Minibinder design against a Nitrososphaera 4VR domain protein

The target is the 4-vinyl reductase 4VR domain-containing protein from Nitrososphaera.

Target sequence: MPDGSADPLSVGSAENPFYHFSQKTKVIEDSAFNCRAILVNERFWNKIRSSILDLLKDAGPLVIYELGLECGFDMGFQGKTRAKTKGNAIDLFTYYVMMSGWGRFEVSELKLKDATPPRKATVKVYDSFFAKAAKSQTGNPSCFFLSGLLAGLAEGAFSTGYNCLETKCIAAGDDHCEFVLTRRPGD

Starting binder sequence: MTDEEKKEVVSKGITKLIFSRGILIFLLGEFKKSNPELAEKLRAGIDATSEMLDALRKYRRELYDRQ

Co-folded model of the target and the binder:
Amino acid sequence: MPDGSADPLSVGSAENPFYHFSQKTKVIEDSAFNCRAILVNERFWNKIRSSILDLLKDAGPLVIYELGLECGFDMGFQGKTRAKTKGNAIDLFTYYVMMSGWGRFEVSELKLKDATPPRKATVKVYDSFFAKAAKSQTGNPSCFFLSGLLAGLAEGAFSTGYNCLETKCIAAGDDHCEFVLTRRPGD
Amino acid sequence: MTDEEKKEVVSKGITKLIFSRGILIFLLGEFKKSNPELAEKLRAGIDATSEMLDALRKYRRELYDRQ
Repeated sequence: MPDGSADPLSVGSAENPFYHFSQKTKVIEDSAFNCRAILVNERFWNKIRSSILDLLKDAGPLVIYELGLECGFDMGFQGKTRAKTKGNAIDLFTYYVMMSGWGRFEVSELKLKDATPPRKATVKVYDSFFAKAAKSQTGNPSCFFLSGLLAGLAEGAFSTGYNCLETKCIAAGDDHCEFVLTRRPGD
Repeated sequence: MTDEEKKEVVSKGITKLIFSRGILIFLLGEFKKSNPELAEKLRAGIDATSEMLDALRKYRRELYDRQ
């Protein structure tokens, strides 16, 4: 360690432990999901998001939410198969997204600490990539993709349906984004 | 059909229904004032596709739990 950064945190501070770049092939491998990755920036994401909203008008937010749900379901299931317990799947996901630059995630939950899926969980996200992309001052939460992703993640990890409502949003003027996951009845 | 083939078909179906329902919602927004009769049909279609999405996602969870 060149400057005495023997802190275990510093071992991962300059590198993503899941992304492995090959100088020979110029390919990034994602070891968390066993697939190829690429780096995109907020301009890329903003264009995709705004195009869907422009195309679908009032239906745009719901479609973006549900596309997020589809992505989250896959992530939640893959995390479950890697982890010994469902709790480990959530910890793995939060570490993965924080090391990937999505923002700082804090999961707090009201739960029956047992084998059953939690009925409710709260996720706070600071400096969210998705909230910056939304660029909204409407007073309404605007992180439709991330909201759906969290619902899908919970569904994939716990094998039961969840709804996710963003209750605070940086794009709406709050100091962080806040999402409330609620297990759907009848699952 | 194998379980893996079923997962693929179900997932593609879910995606198609997400967009189909989105189109119905878009049309409802455009025509609900000027054509209330069409709006009523669109609402029924939205409800039906919502029920199918729920059923397909439940079936998908069952397929994935077989692993």

Every structure and outcome here is a model's prediction, and none comes from an experiment.

Step 1. Engineered into the starting design, the Y64L mutation loosens predicted binding to the target. Tyr64, on the binder's second helix, rests against the target's Phe73 and Phe77. Leucine still reaches both, but the binder's terminal Gln67 loses its contact with Phe77. The two phenylalanines probably pair better with a broad aromatic ring than with a smaller aliphatic side chain. The starting design remains the running best.

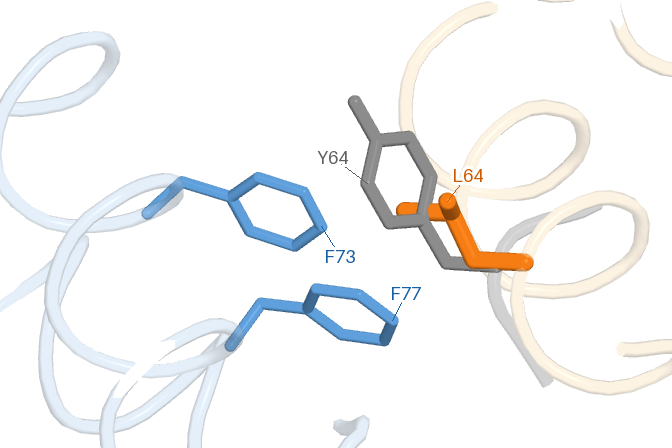
Y64L beside the target's Phe73 and Phe77, with the old side chain in gray, the new one in orange and target residues in blue. Here and below, any dashes link polar atoms that lie close in one sampled model; only those that persist from model to model count as bonds in the text.

Step 2. L53V/R60D, in the binder's second helix, weakens predicted binding. Leu53 only grazes the target's Glu66, and valine makes no lasting contact. Arg60 forms a salt bridge with the target's Glu70 and lies against Phe73, whereas aspartate puts a negative charge beside that glutamate. Nearby contacts rearrange, with the binder's Arg61 picking up a bridge to Glu70 and its Ile18 losing touch with the same residue. Charge repulsion is a likely cost, though the two mutations are not separated. Neither is kept.

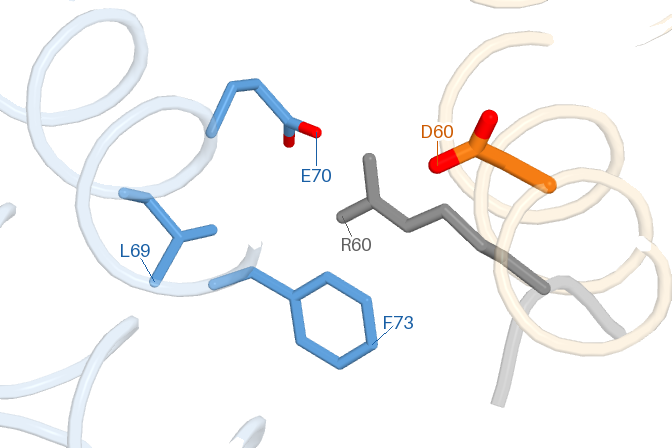
R60D with the target's Leu69, Glu70 and Phe73.

Step 3. Predicted binding after I18Y/R57N is far worse than that of the running best. Ile18, on the binder's first helix, fits against the target's Val63, Glu66 and Glu70. Arg57, on the second, bridges both glutamates and touches the target's Leu69. The mutant cannot be placed on the target with confidence, so there are no new contacts to read. Crowding by tyrosine and loss of the positive charge are both plausible causes. The pair is dropped.

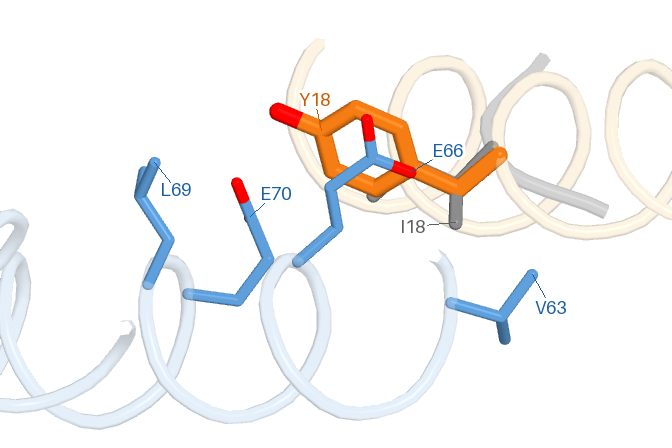
I18Y with the target's Val63, Glu66, Leu69 and Glu70.

Step 4. For L53R/R60W, the computed consequence for complex formation is a large loss. The binder gives up Leu53, at the fringe of the target's Glu66, and Arg60, a partner of Glu70 and Phe73. No reliable bound arrangement emerges here either. Tryptophan cannot replace the salt bridge, and an arginine at position 53 evidently does not rescue the design, but the share of each mutation is unknown. The running best is unchanged.

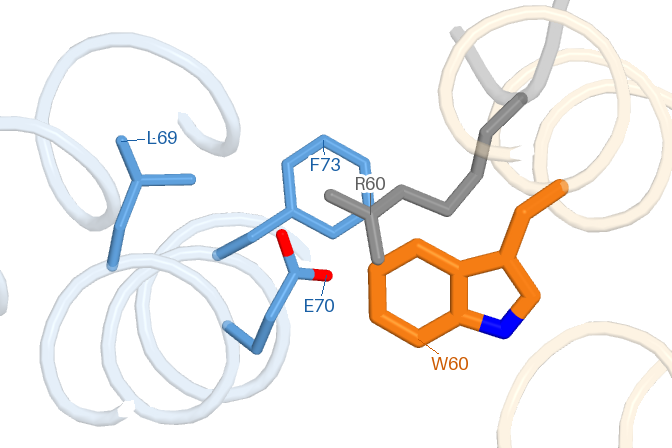
R60W with the target's Leu69, Glu70 and Phe73.

Step 5. Introduced into the running best, K16A/F26L tightens modelled binding. Both positions lie on the binder's first helix. Neither lysine nor alanine at 16 holds a contact with the target, and leucine at 26 meets the target's Lys57 as phenylalanine does. The binder's Glu30 gains a salt bridge with Lys57, while its Gln67 leaves the target's Phe77. The new bridge may contribute, but neither mutation can be credited alone. Both are carried forward.

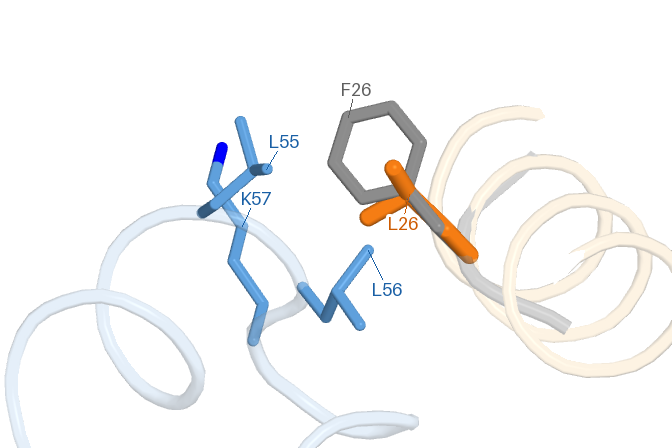
F26L with the target's Leu55, Leu56 and Lys57.

Step 6. F19W, in the binder's first helix, strengthens predicted binding. Phe19 touches the target's Val63 and Leu67. Tryptophan keeps both and extends to Ile52 and Leu56, and the binder's Leu26 now meets Leu56 as well. These target residues form a hydrophobic patch, which the larger indole ring appears to cover more fully than a phenyl ring can. Trp19 joins the running best.

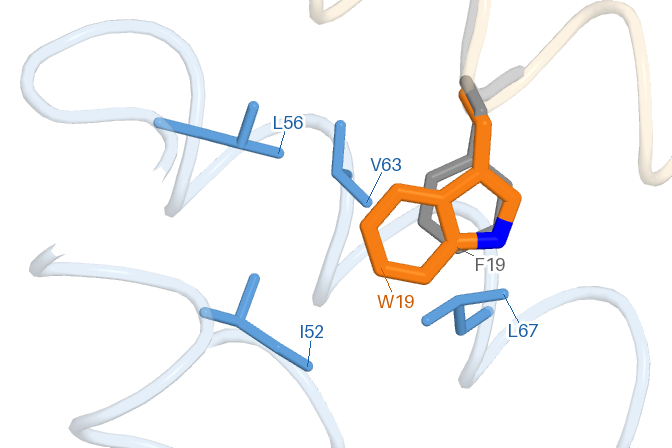
F19W with the target's Ile52, Leu56, Val63 and Leu67.

Step 7. Computed binding after W19M/Y64I is far worse than that of the running best. Methionine at binder position 19 retains only the target's Val63, letting go of Ile52, Leu56 and Leu67. Isoleucine at 64 still touches the target's Phe73 and Phe77, and the binder's Arg61 slips off Thr160. Steps 1 and 6 suggest that both positions prefer a large aromatic side chain, so both mutations may contribute. Neither is kept.

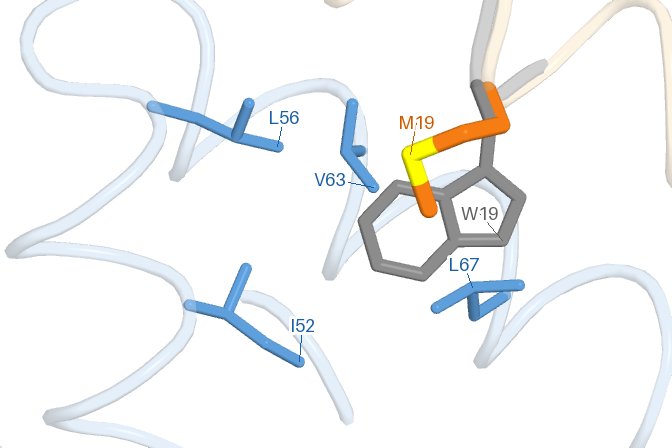
W19M with the target's Ile52, Leu56, Val63 and Leu67.

Step 8. I25R makes no clear difference to predicted complex formation. Ile25, on the binder's first helix, sits against the target's Ala59. Arginine keeps that contact, hydrogen-bonds to the Ala59 backbone and reaches Leu62, while the binder's Arg61 gains contact with the target's Phe73. The cost of desolvating and ordering a long charged side chain may cancel what these interactions offer. The running best keeps Ile25.

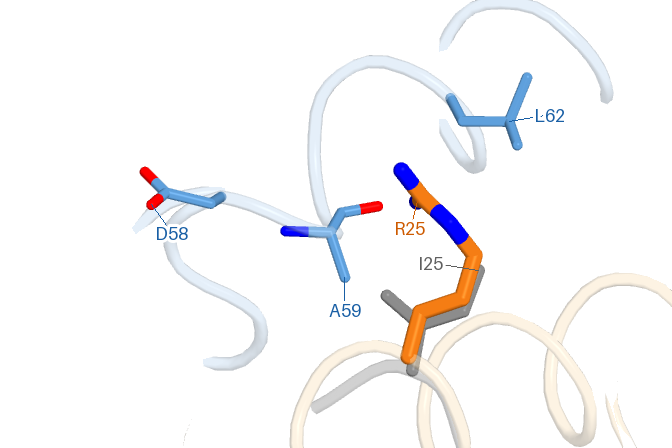
I25R with the target's Asp58, Ala59 and Leu62.

Step 9. Built into the running best, the R57S mutation loosens predicted binding. The binder's Arg57 forms salt bridges with the target's Glu66 and Glu70 and lies along Leu69. Serine loses all of these and only brushes the target's Glu155. This single mutation suggests that the acidic stretch of the target helix needs a partner with reach and positive charge. Arg57 stays.

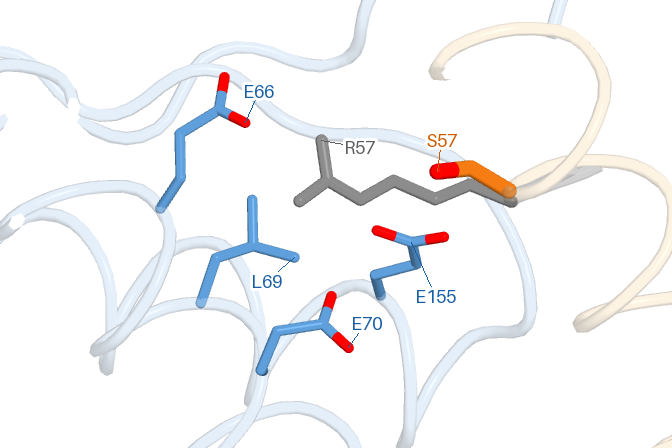
R57S with the target's Glu66, Leu69, Glu70 and Glu155.

Step 10. L26F in the binder leaves modelled binding about as it is. The mutation restores the starting residue, and either side chain lies against the target's Leu56 and Lys57. With Trp19 present, the position seems indifferent between the two. The gain in step 5 may therefore owe something to K16A, although that mutation is not tested alone and the background has since changed. Leu26 is retained.

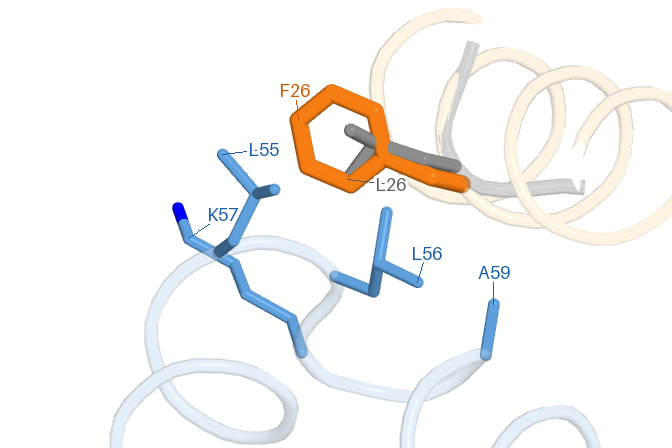
L26F with the target's Leu55, Leu56, Lys57 and Ala59.

Step 11. Binding after R57Y is predicted to be far worse than that of the running best. Tyrosine preserves the contact that the binder's Arg57 makes with the target's Leu69, but forms neither salt bridge with Glu66 or Glu70. Taken with serine in step 9, this suggests that size cannot stand in for charge. A bulky ring may also be harder to accommodate beside the glutamates, though the contacts do not explain the larger penalty. Arg57 stays again.

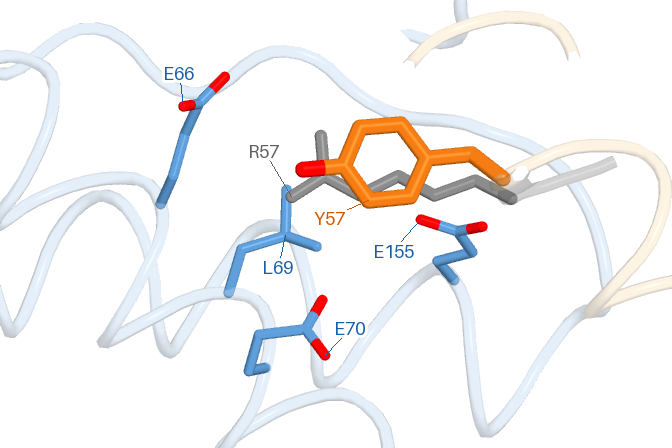
R57Y with the target's Glu66, Leu69, Glu70 and Glu155.

Step 12. For I14M/D65G, the expected effect on complex formation is a loss. Ile14, on the binder's first helix, leans on the target's Glu70, which methionine hardly reaches. Glycine at 65 removes a hydrogen bond to the target's Ser159 and may loosen the end of the second helix. The binder's Arg57 also leaves Glu66 and Glu70 and, along with Arg60, pairs with the target's Glu155. That puts Arg57 near the like charge of the target's Arg184. Either mutation could underlie this rearrangement, and both are dropped.

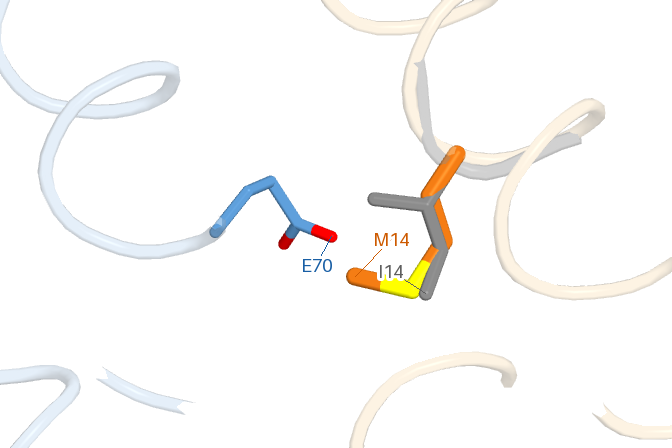
I14M with the target's Glu70.

Step 13. Engineered into the running best, S50A/L53I tightens predicted binding. Both positions are on the binder's second helix, and neither has a persistent target contact before or after. The change at the interface lies elsewhere, as the binder's Ile18 now also meets the target's Leu67. Alanine favors helix formation more than serine does, and isoleucine may adjust how the helices fit together, so an indirect effect is plausible but unproven. The two mutations are carried forward together.

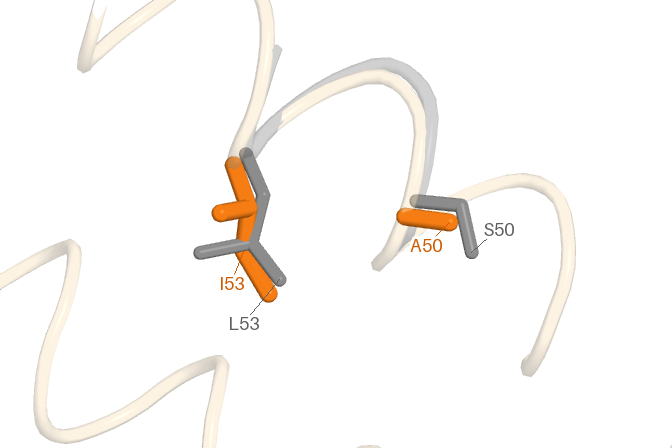
S50A/L53I in the binder, with no target residue near enough to be drawn.

Step 14. K33D/K41S in the binder leaves computed binding essentially unchanged. Position 33 on the first helix and position 41 on the second make no stable contact with the target, with either the old or the new side chains. The binder becomes more negative overall, so the result suggests that charge matters mainly where it meets a partner. The running best keeps both lysines.

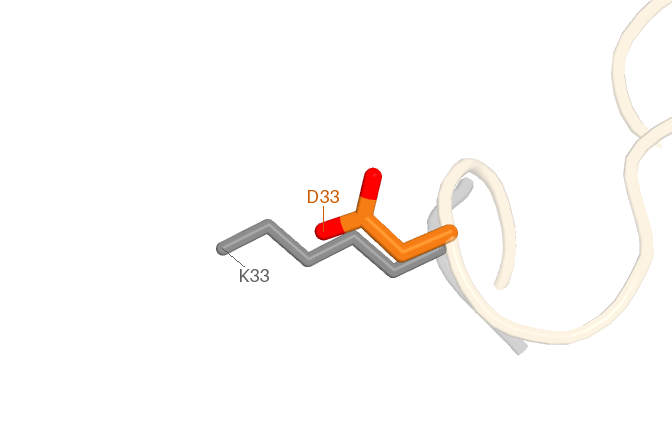
K33D in the binder, with no target residue near enough to be drawn.

Step 15. Modelled binding after I14Y/R60M is far worse than that of the running best. Tyrosine at binder position 14 keeps isoleucine's contact with the target's Glu70 and adds a hydrogen bond to Glu66. Methionine at 60 loses arginine's bridge to Glu70 and only skims Phe73. The binder's Arg57 also loses Glu70 and comes near the target's Arg184, while its Ile18 parts from Leu67 and Glu70. The binder's Ser11 and Thr15 now hydrogen-bond to Glu70, but neutral donors seem a poor substitute for the salt bridges. The mutations are not tested separately, and neither is kept.

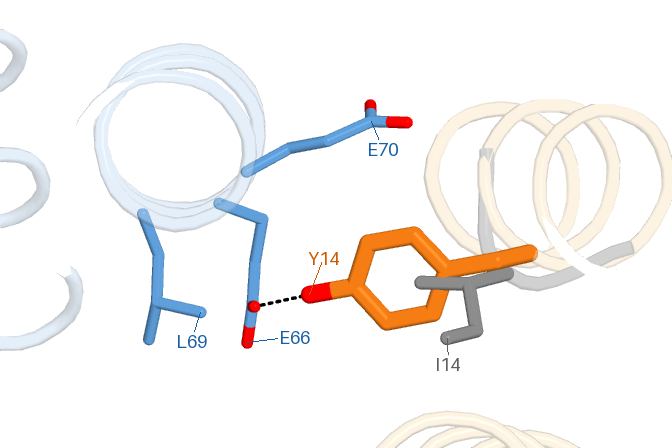
I14Y with the target's Glu66, Leu69 and Glu70.

The best design overall is the one from step 13. It carries K16A/F19W/F26L/S50A/L53I, has a confidently modelled interface and is predicted to bind far better than the starting design.

Final binder sequence: MTDEEKKEVVSKGITALIWSRGILILLLGEFKKSNPELAEKLRAGIDATAEMIDALRKYRRELYDRQ

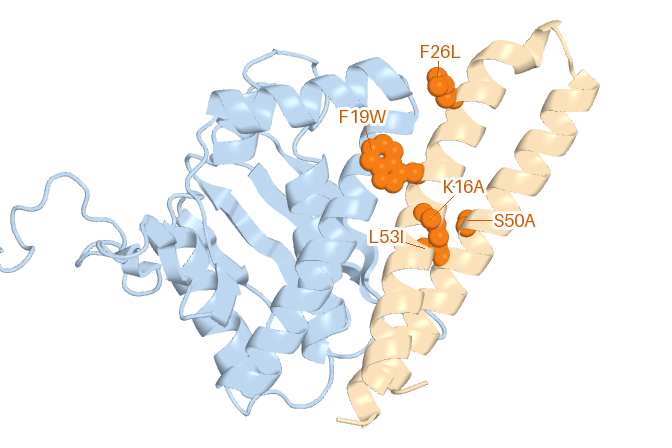
The whole final complex, with the target in pale blue, the binder in pale orange and the side chains that differ from the start as orange spheres.

The predictions favor a binder that places positive charge on the target's Glu66 and Glu70, with an aromatic anchor on either side. The binder's Arg21, Arg57 and Arg60 supply the charge, and the evidence is clearest for Arg57. Its Trp19 covers the target's Ile52, Leu56, Val63 and Leu67, and its Tyr64 meets Phe73 and Phe77. Isoleucines at binder positions 14 and 18 sit against the acidic helix, though their replacements are tested only in pairs. The modelled interface also includes salt bridges that no step probes directly, from the binder's Glu30 to Lys57, its Asp54 to Arg184, and its Arg61 to Glu155 and Asp187.

The predictions tolerate isoleucine or arginine at binder position 25 and leucine or phenylalanine at 26, and they favor Ala50 with Ile53 although neither contacts the target. They disfavor aliphatic replacements for the aromatic anchors, neutral residues at 57, and every tested combination that removes Arg60.